The target is the bacterial large ribosomal subunit protein uL18: MSHTREQGRRTRHRRLRKKVTGLPERPRLCVFRSHNHLYVQLVDDVAGKALCGWSTKDERLKHLKRGGNLDAAKELGALVAADAVKRGVTRVVFDRGGYVYHGRVKALAEAARAGGLQV

The starting binder is a nanobody, numbered sequentially rather than by an antibody scheme: QVQLVESGGGMVQPGGSLRLSCAASGFTFGDYLMSWVRRAPGKGPEWVSDILPMTDTTYYADSVKGRFTISRDNAKNTLYLQMNSLKPEDTALYYCVKLPNFGSGGPESWGQGTQVTVSS

Predicted starting complex, target first:
């Protein structure tokens, strides 16, 4: 009983150490993909709420024929960075856990970094 | 394992209403972007609506905006699509879809669909 509880505690601790946590001053940058669109939220994990969000349906991205591809990800990332910096958010925690950091998510993150976000 | 079971489809006349439901299990429902996608006879999949995690912010295809409403009840693990002012072109098999990319998302998962037929 006690040995099993201690192993359970240590396993949970290792999982929590890999968890990305957003704070008000350094929120978590989350990316969501639908079939036609990409979405980004900056999340305050302490409050359990999104601080702001963006999407490829944004008026500034109307020229995109498709909202869910690599080009859309790059443009959305640049838009996110420009807007976040204007709002005083220059540092974010991006989940690069390895098993979801590729393709469109990577393209978005790279574009956001190029636009001035410290990720 | 992820399971998505749609229901609430049927036959209606133009101008009618239907409410689709999707019972979800096998994942933490409120953490994922959920979507409705439809497939009309002889056509490829057409995106209908998305609902985001946390804020429940909603987005719609232009063809259904103002007539359809996506919502969810995280306590019941159920996704909904309220369809009003139905038109013949809304005839399709409607799928509930769980989408990845919330940091630790699994693969995209689809239900088996529920048929909506709008005809006079």
């Amino acid at each position: 009983m006690s040995h099993t509880r201690e192993q359970g505690r240590r396993t949970r601790h290792r999982r929590l150490r890999k968890k990305v946590t957003g704070l008000p001053e350094r929120p978590r940058l989350c990316v969501f993909r639908s079939h036609n669109h990409l979405y980004v939220q900056l999340v305050d994990d302490v409050a359990g709420k999104a601080l702001c969000g963006w999407s490829t349906k944004d008026e500034r991205l109307k020229h995109l024929k498709r909202g869910g591809n690599l080009d859309a990800a790059k443009e959305l990332g640049a838009l996110v960075a420009a807007d976040a910096v204007k709002r005083g958010v220059t540092r974010v925690v991006f989940d690069r856990g390895g098993y979801v950091y590729h393709g469109r998510v990577k393209a978005l993150a790279e574009a956001a970094r190029a636009g001035g976000l410290q990720v | 394992q992820v399971q998505l079971v749609e229901s609430g489809g049927g036959m209606v006349q133009p101008g009618g209403s239907l409410r689709l439901s999707c019972a979800a299990s096998g994942f933490t429902f409120g953490d994922y972007l959920m979507s409705w996608v439809r497939r009309a006879p002889g056509k490829g999949p057409e995106w209908v609506s998305d609902i985001l995690p946390m804020t429940d912010t909603t987005y719609y295809a232009d063809s259904v905006k103002g007539r359809f409403t996506i919502s969810r009840d995280n306590a019941k693990n159920t996704l909904y699509l309220q369809m009003n002012s139905l038109k013949p072109e809304d005839t399709a098999l409607y799928y509930c879809v769980k989408l990845p990319n919330f940091g630790s998302g699994g693969p995209e998962s689809w239900g088996q669909g529920t048929q909506v037929t709008v005809s006079s």

The site centers on the target's strands, around F32, Y39 and Q41. At the start, binder L33 in CDR1 rests on target F32 and Y39. In CDR2, binder D50 hydrogen-bonds to target S34 and Y39, and binder T55 to target Q41. CDR3 reaches target F32, S34 and H35. Every structure here, like the effect of every edit, is computed rather than measured. All edits are to the binder, and each design is built on the best so far, called the baseline.

Q: If M54→L/T57→I were made, would it lose grip on the target?

A: Yes, its grip is predicted to loosen. Binder M54 lies against target K49, while binder T57 has no lasting partner. Both become branched hydrocarbons, but the new design cannot be placed reliably, so contacts do not explain the loss.

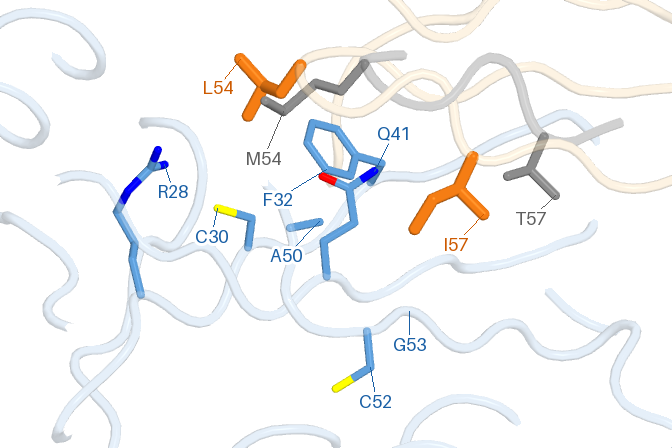
Binder M54→L/T57→I near target F32, Q41, A50 and C52, with old side chains gray, new ones orange and target residues blue. In every panel, a dashed line is a polar contact in that particular model; a bond that most other predictions lack is treated as absent in the text.

Q: D50→M/E108→N: good idea or bad idea for binding?

A: Bad idea; predicted binding drops. Binder D50 hydrogen-bonds to target S34 and Y39, and binder E108 to target H35. Methionine cannot replace aspartate's hydrogen bonds, a plausible cost, though the new pose is uncertain and either edit could be responsible.

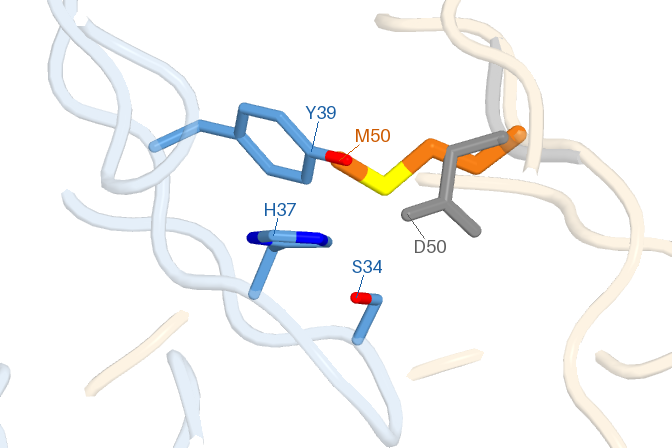
Binder D50→M, laid onto the earlier pose, beside target S34, H37 and Y39.

Q: Is M54→L/G105→E/E108→P expected to enhance or reduce affinity?

A: It is expected to reduce it. The edits reshape the side chain touching target K49, add an acid where glycine had no regular contact, and remove the carboxylate bonded to target H35. No dependable pose emerges to show which matters.

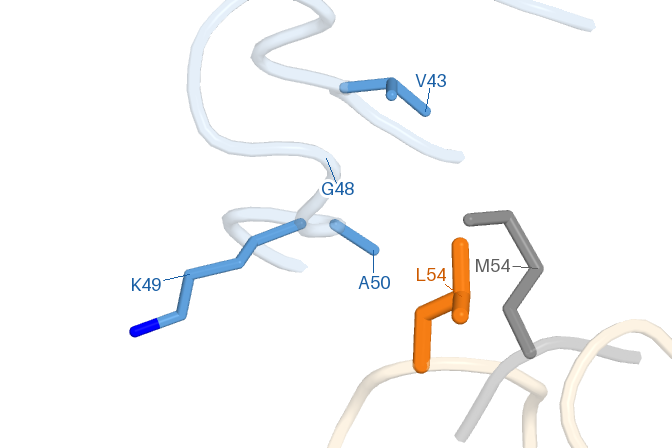
Binder M54→L beside target V43, G48, K49 and A50.

Q: Would you keep T55→S/G105→E or drop it?

A: Keep it; modelled binding improves, and this becomes the baseline. Serine sheds threonine's methyl but retains the hydrogen bond to target Q41. Binder E105, like the glycine before it, has no settled partner. The binder shifts: its D50 gives up target S34 and gains a salt bridge to target K57, its W47 moves from target H37 onto that lysine, and its T57 meets target G53. The gain may come from this repositioning, which cannot be assigned to one edit.

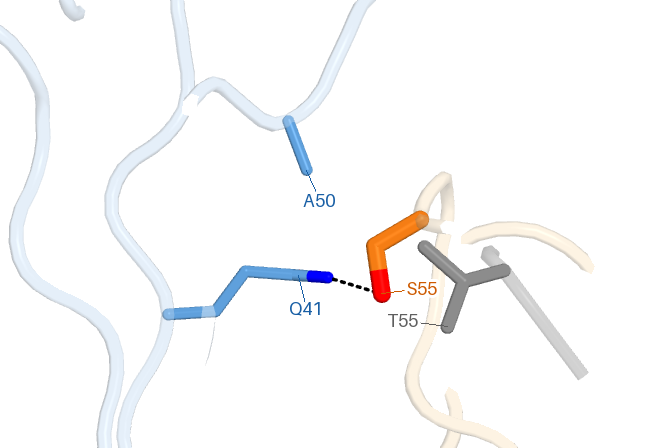
Binder T55→S beside target Q41 and A50.

Q: Does M54→V/L99→K still hold onto the target as well as before?

A: No, it is predicted to hold less well. Binder M54 now contacts target V43 and G48 and makes a backbone hydrogen bond with target A50, while binder L99 touches target S34. Valine may be too short, or lysine unwelcome on this basic target; without a trustworthy pose, both remain guesses.

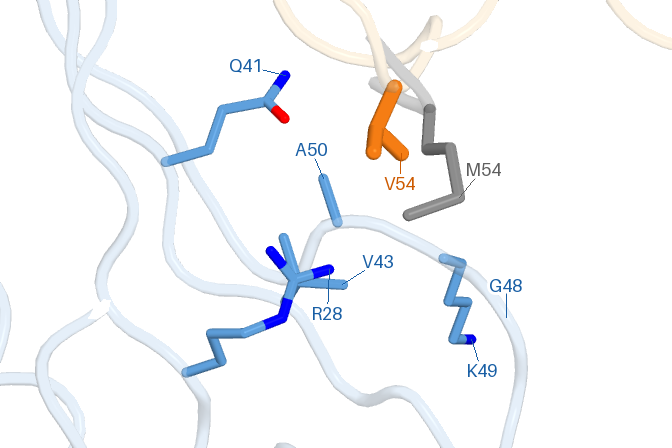
Binder M54→V near target V43, G48, K49 and A50.

Q: If P100→K/F102→E were made, would its grip weaken?

A: No, its predicted grip stays about the same, and the baseline stands. Binder position 100 only grazes the target with either side chain. Binder F102 lies among target V31, R33, L38, Y99, R104 and V105. Glutamate keeps contact with R33 and V105 and forms a salt bridge with that arginine, which may offset the lost aromatic packing.

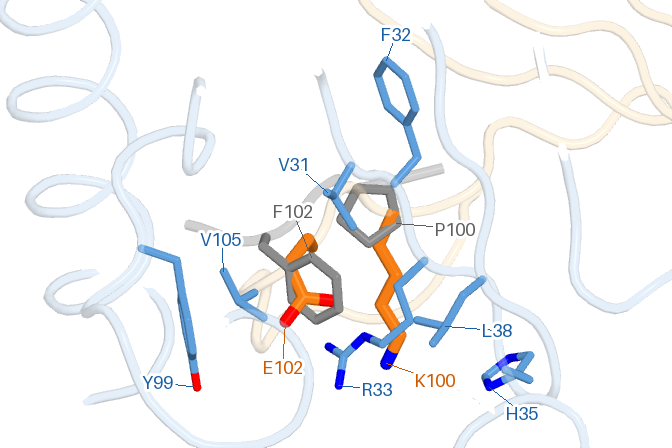
Binder P100→K/F102→E near target V31, R33, Y99 and V105.

Q: What about S55→F, a good or bad idea for binding?

A: Bad idea; computed binding falls. Binder S55 hydrogen-bonds to target Q41, as threonine did. Phenylalanine has no hydroxyl and is much larger, so crowding or the loss of that bond may be the cause, although its placement is unresolved.

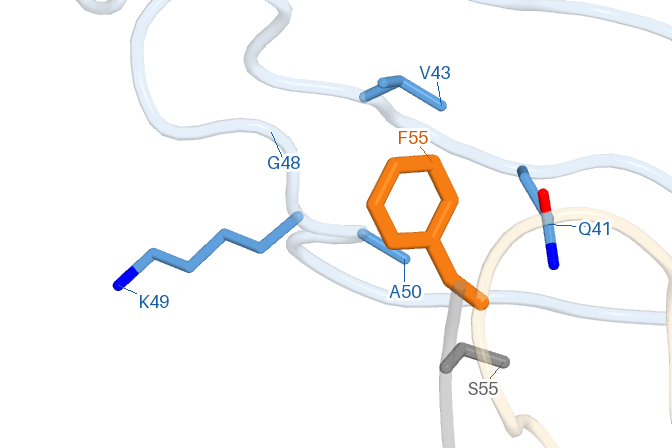
Binder S55→F near target Q41, V43 and A50.

Q: Should M54→L/L99→G/G103→Y be affinity-enhancing or affinity-reducing?

A: It is expected to be enhancing, and all three edits enter the baseline. Binder L54 keeps the backbone bond to target A50 and leans on target K49 instead of V43 and G48. Binder G99 gives up leucine's contact with target S34. Binder Y103 hydrogen-bonds to target R28, where glycine only brushed target G97 and Y99.

The pose shifts too, with binder D50 and Y59 trading their packing on target Y39 for target K57 and D58, respectively. Tyrosine's long polar reach is an attractive explanation, but it is not isolated. M54→L also appeared in two losing designs, so an edit's company seems to matter.

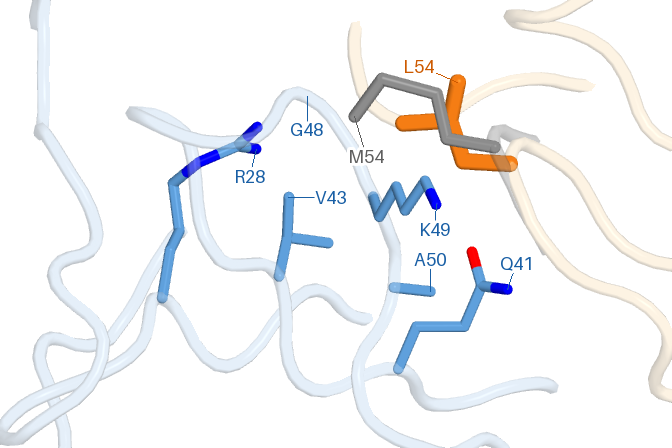
Binder M54→L near target V43, G48, K49 and A50.

Q: Would you keep G30→S or drop it?

A: Either way; predicted binding hardly shifts, and the baseline retains glycine. Neither residue at this CDR1 position engages the target consistently. Binder P100 picks up a contact with target S34, to no evident benefit.

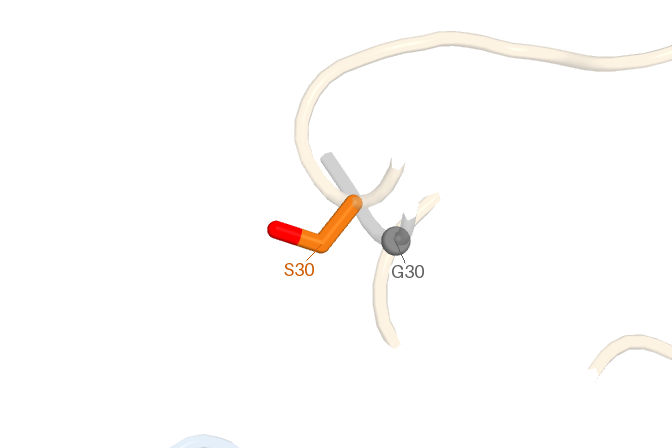
Binder G30→S, with no target residue close enough to draw.

Q: Does L54→F/E105→A hold on as well as the baseline?

A: No, its predicted hold is far weaker. In the current pose, binder E105 makes a salt bridge to target R33 and both touches and hydrogen-bonds to target Y99. Alanine loses all this and merely skims target R9. Binder F54 contacts target K49 and A50 but lacks leucine's backbone bond, and as the pose moves, binder S55 loses its bond to target Q41. Losses in both loops probably contribute.

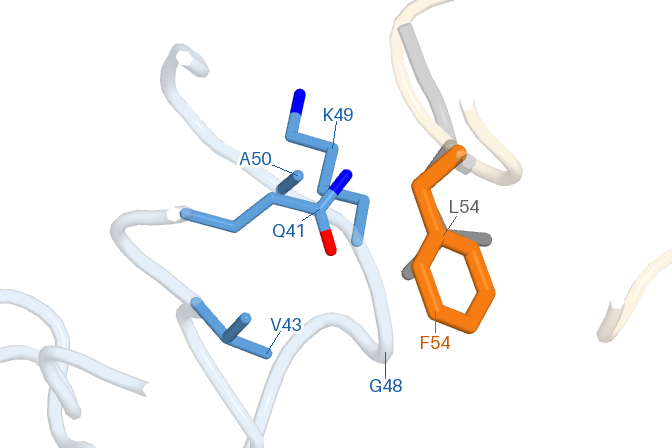
Binder L54→F near target Q41, K49 and A50.

Q: If Y59→H/F102→L were made, would it lose grip?

A: Yes, its modelled grip loosens. Binder F102 now sits among target C30, F32, Q41 and V43, of which the smaller leucine reaches only F32. Binder H59 still hydrogen-bonds to target S55 and touches target K57, but lacks tyrosine's packing on target S55 and D58. Binder D50 also loses its bond to target Y39. Contacts gained elsewhere apparently cannot make up the difference.

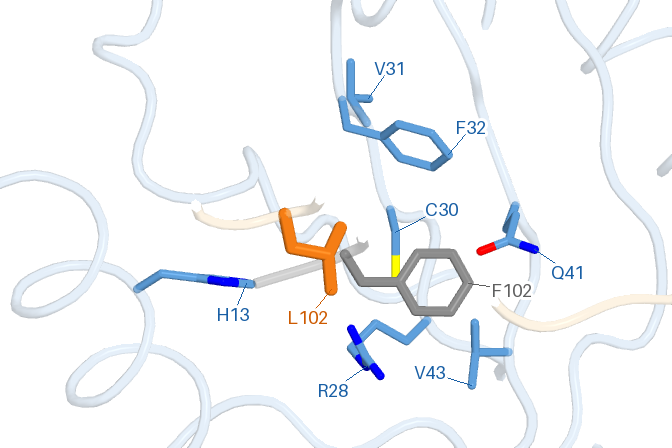
Binder F102→L near target C30, F32, Q41 and V43.

Q: L33→H/L54→G/Y103→M: good idea or bad idea?

A: Bad idea; predicted binding drops sharply. Histidine makes the contact with target F32 and Y39 more polar, glycine removes the side chain lying on target K49, and methionine lacks tyrosine's hydroxyl for bonding to target R28. Any of these could hurt, and the new arrangement is too uncertain to separate them.

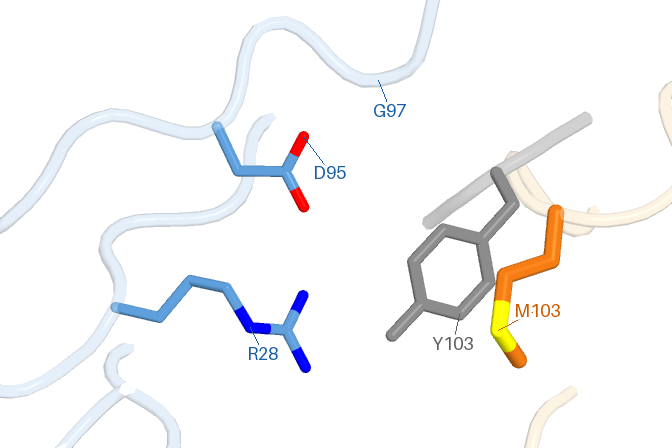
Binder Y103→M, laid onto the earlier pose, near target R28, D95 and G97.

Q: Is D50→Y/P53→T/F102→S expected to raise or lower affinity?

A: It is expected to lower it greatly. Binder D50 bonds to target Y39 and K57, binder P53 rests on target F32, and binder F102 covers the patch around target C30 and V43. Losing a charge, a rigid ring and an aromatic surface together plausibly undermines the interface, though no reliable pose confirms it.

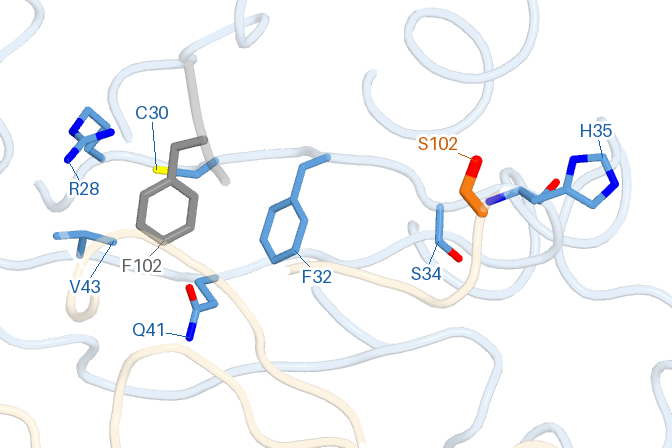
Binder F102→S, laid onto the earlier pose, near target C30, F32, Q41 and V43.

Q: Is T57→I/S104→D one to keep or to drop?

A: Keep it; predicted binding improves, and both edits join the baseline. Binder I57 extends threonine's contact with target G53 to target C52, a suitable neighbor for a hydrocarbon. Binder S104 had no regular partner, whereas aspartate forms a salt bridge with target R10, despite the nearby negative charge of target E6.

The backbones of binder F102 and E105 also gain bonds to target H13 and E6, while binder S55 loses its bond to target Q41. Wider packing and attachment to the helix may both help. T57→I was part of an earlier loss, so any benefit may depend on context.

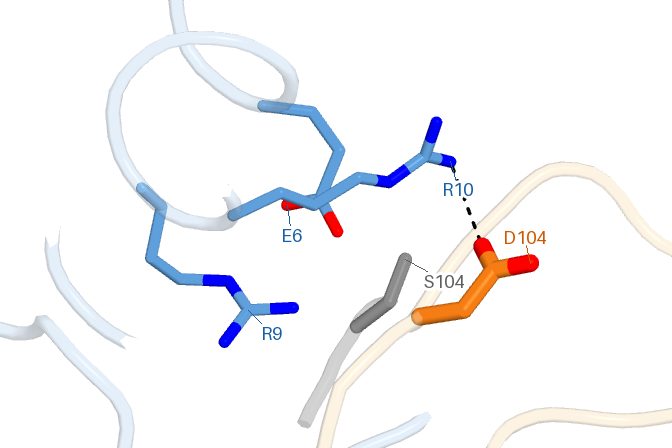
Binder S104→D beside target E6, R9 and R10.

Q: Does L54→W/Y59→K/G106→D still hold the target as well?

A: No, it is predicted to hold far less well, and its pose is unclear. Tryptophan may crowd leucine's place by target K49 and A50. Lysine replaces a ring lying on target S55, K57 and D58, and could be repelled by K57. Aspartate adds charge and restricts the backbone where glycine lightly touched target E6 and R10.

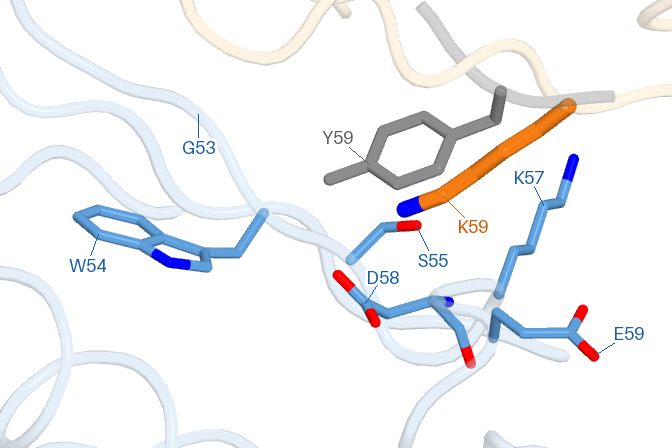
Binder Y59→K near target S55, K57, D58 and E59.

Q: If L54→Y/D104→N were made, would its grip slacken?

A: Yes, its computed grip loosens a great deal. Binder Y54 only grazes target G48, K49 and A50, without leucine's backbone bond. Neutral binder N104 loses the salt bridge to target R10 and instead meets target F32 and Y99, while binder P53 and P100 come off target F32. The new contacts seem a poor exchange, though the edits cannot be judged separately.

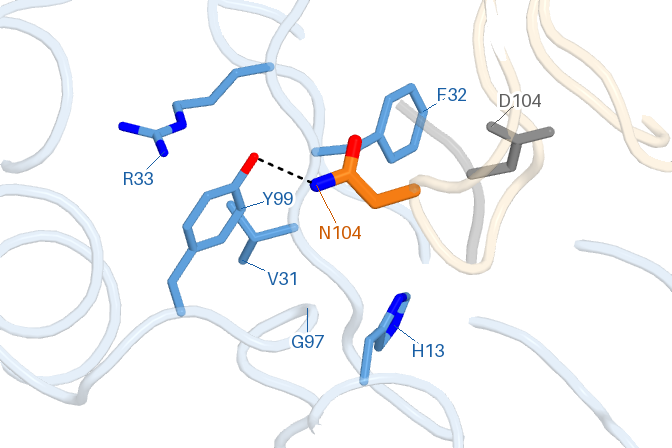
Binder D104→N, with the old binder laid onto the new pose, near target F32, R33 and Y99.

Q: How about L54→I/N101→L, good or bad for binding?

A: Bad; predicted binding falls steeply. Binder I54 touches target V43 instead of K49 and lacks the backbone bond to target A50. Binder L101 bonds through its backbone to target Y99, where asparagine just brushed target F32. The binder shifts, pulling its I57 off target G53 and its Y59 off target K57 and D58. Branching next to the backbone may suit position 54 poorly, as the valine design also suggests, but neither was tested alone.

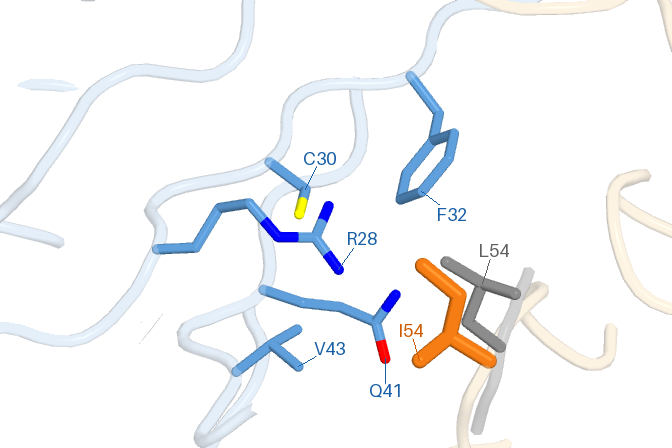
Binder L54→I, with the old binder laid onto the new pose, near target F32, Q41 and V43.

Q: Is L33→N/F102→Y expected to be affinity-enhancing or affinity-reducing?

A: It is expected to be strongly reducing. Binder L33 lies against target Y39, and binder F102 against target C30, F32, Q41 and V43. Both edits bring polar groups into largely nonpolar contacts, where burial without a hydrogen-bond partner is costly. This is only an inference, since the design finds no convincing placement.

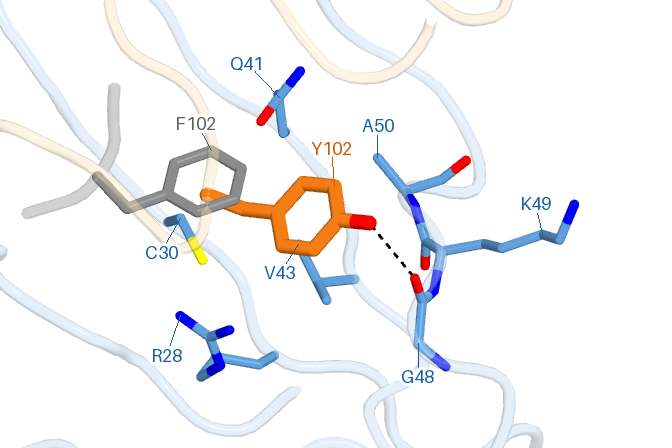
Binder F102→Y near target R28, C30, Q41 and V43.

Q: Would you keep E108→P or drop it?

A: Keep it; predicted binding improves, making this the baseline. Binder E108 no longer has its original bond to target H35, and proline makes no lasting contact either, so contacts do not explain the gain. Proline may steady CDR3 in a useful shape. The same edit was in a losing design when glutamate still had that partner.

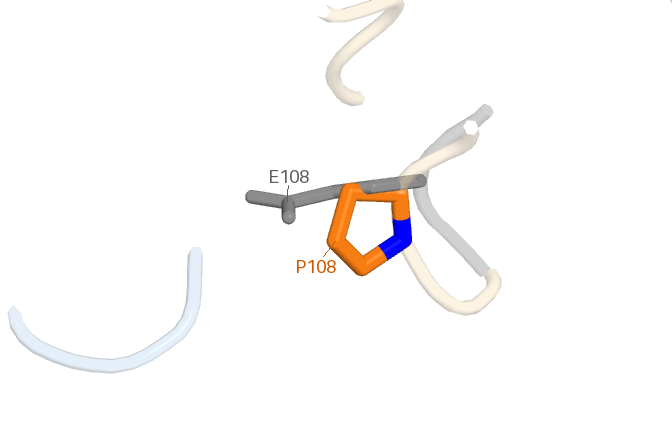
Binder E108→P, with no target residue close enough to draw.

That design is the best overall, carrying M54→L/T55→S/T57→I/L99→G/G103→Y/S104→D/G105→E/E108→P. It is predicted to bind far better than the start, with moderate confidence in the modelled interface.

Its sequence is: QVQLVESGGGMVQPGGSLRLSCAASGFTFGDYLMSWVRRAPGKGPEWVSDILPLSDITYYADSVKGRFTISRDNAKNTLYLQMNSLKPEDTALYYCVKGPNFYDEGPPSWGQGTQVTVSS

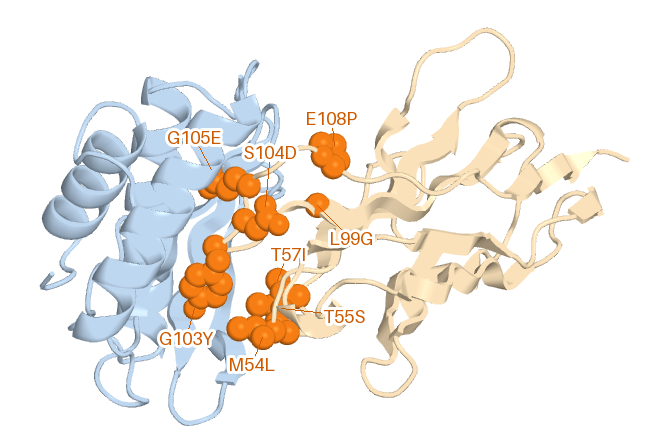
The final complex, with the target pale blue, the binder pale orange and side chains that differ from the start as orange spheres.

For this target, the predictions favor nonpolar packing on the strands, bordered by acids that meet basic residues. At the center, binder F102 covers target C30, F32, Q41 and V43. Binder L33 and L52 rest on target Y39, binder P53 and P100 on target F32, and binder I57 on target C52 and G53. Leucine suits binder position 54, lying on target K49 while its backbone pairs with target A50.

Around that center, the favored acids are binder D50 for target K57, binder D104 for target R10, and binder E105 for target R9 and R33. Tyrosines at binder 59 and 103 combine packing with hydrogen bonds to target S55 and R28, respectively. Proline is favored at binder 108 even without a steady contact.

The predictions argue against phenylalanine at binder 55 and, less firmly because the edits came in groups, against aromatics, glycine, valine or isoleucine at 54, polar residues at 33, smaller or more polar replacements for F102 once it sits by target C30 and V43, and neutralizing the acids that form salt bridges.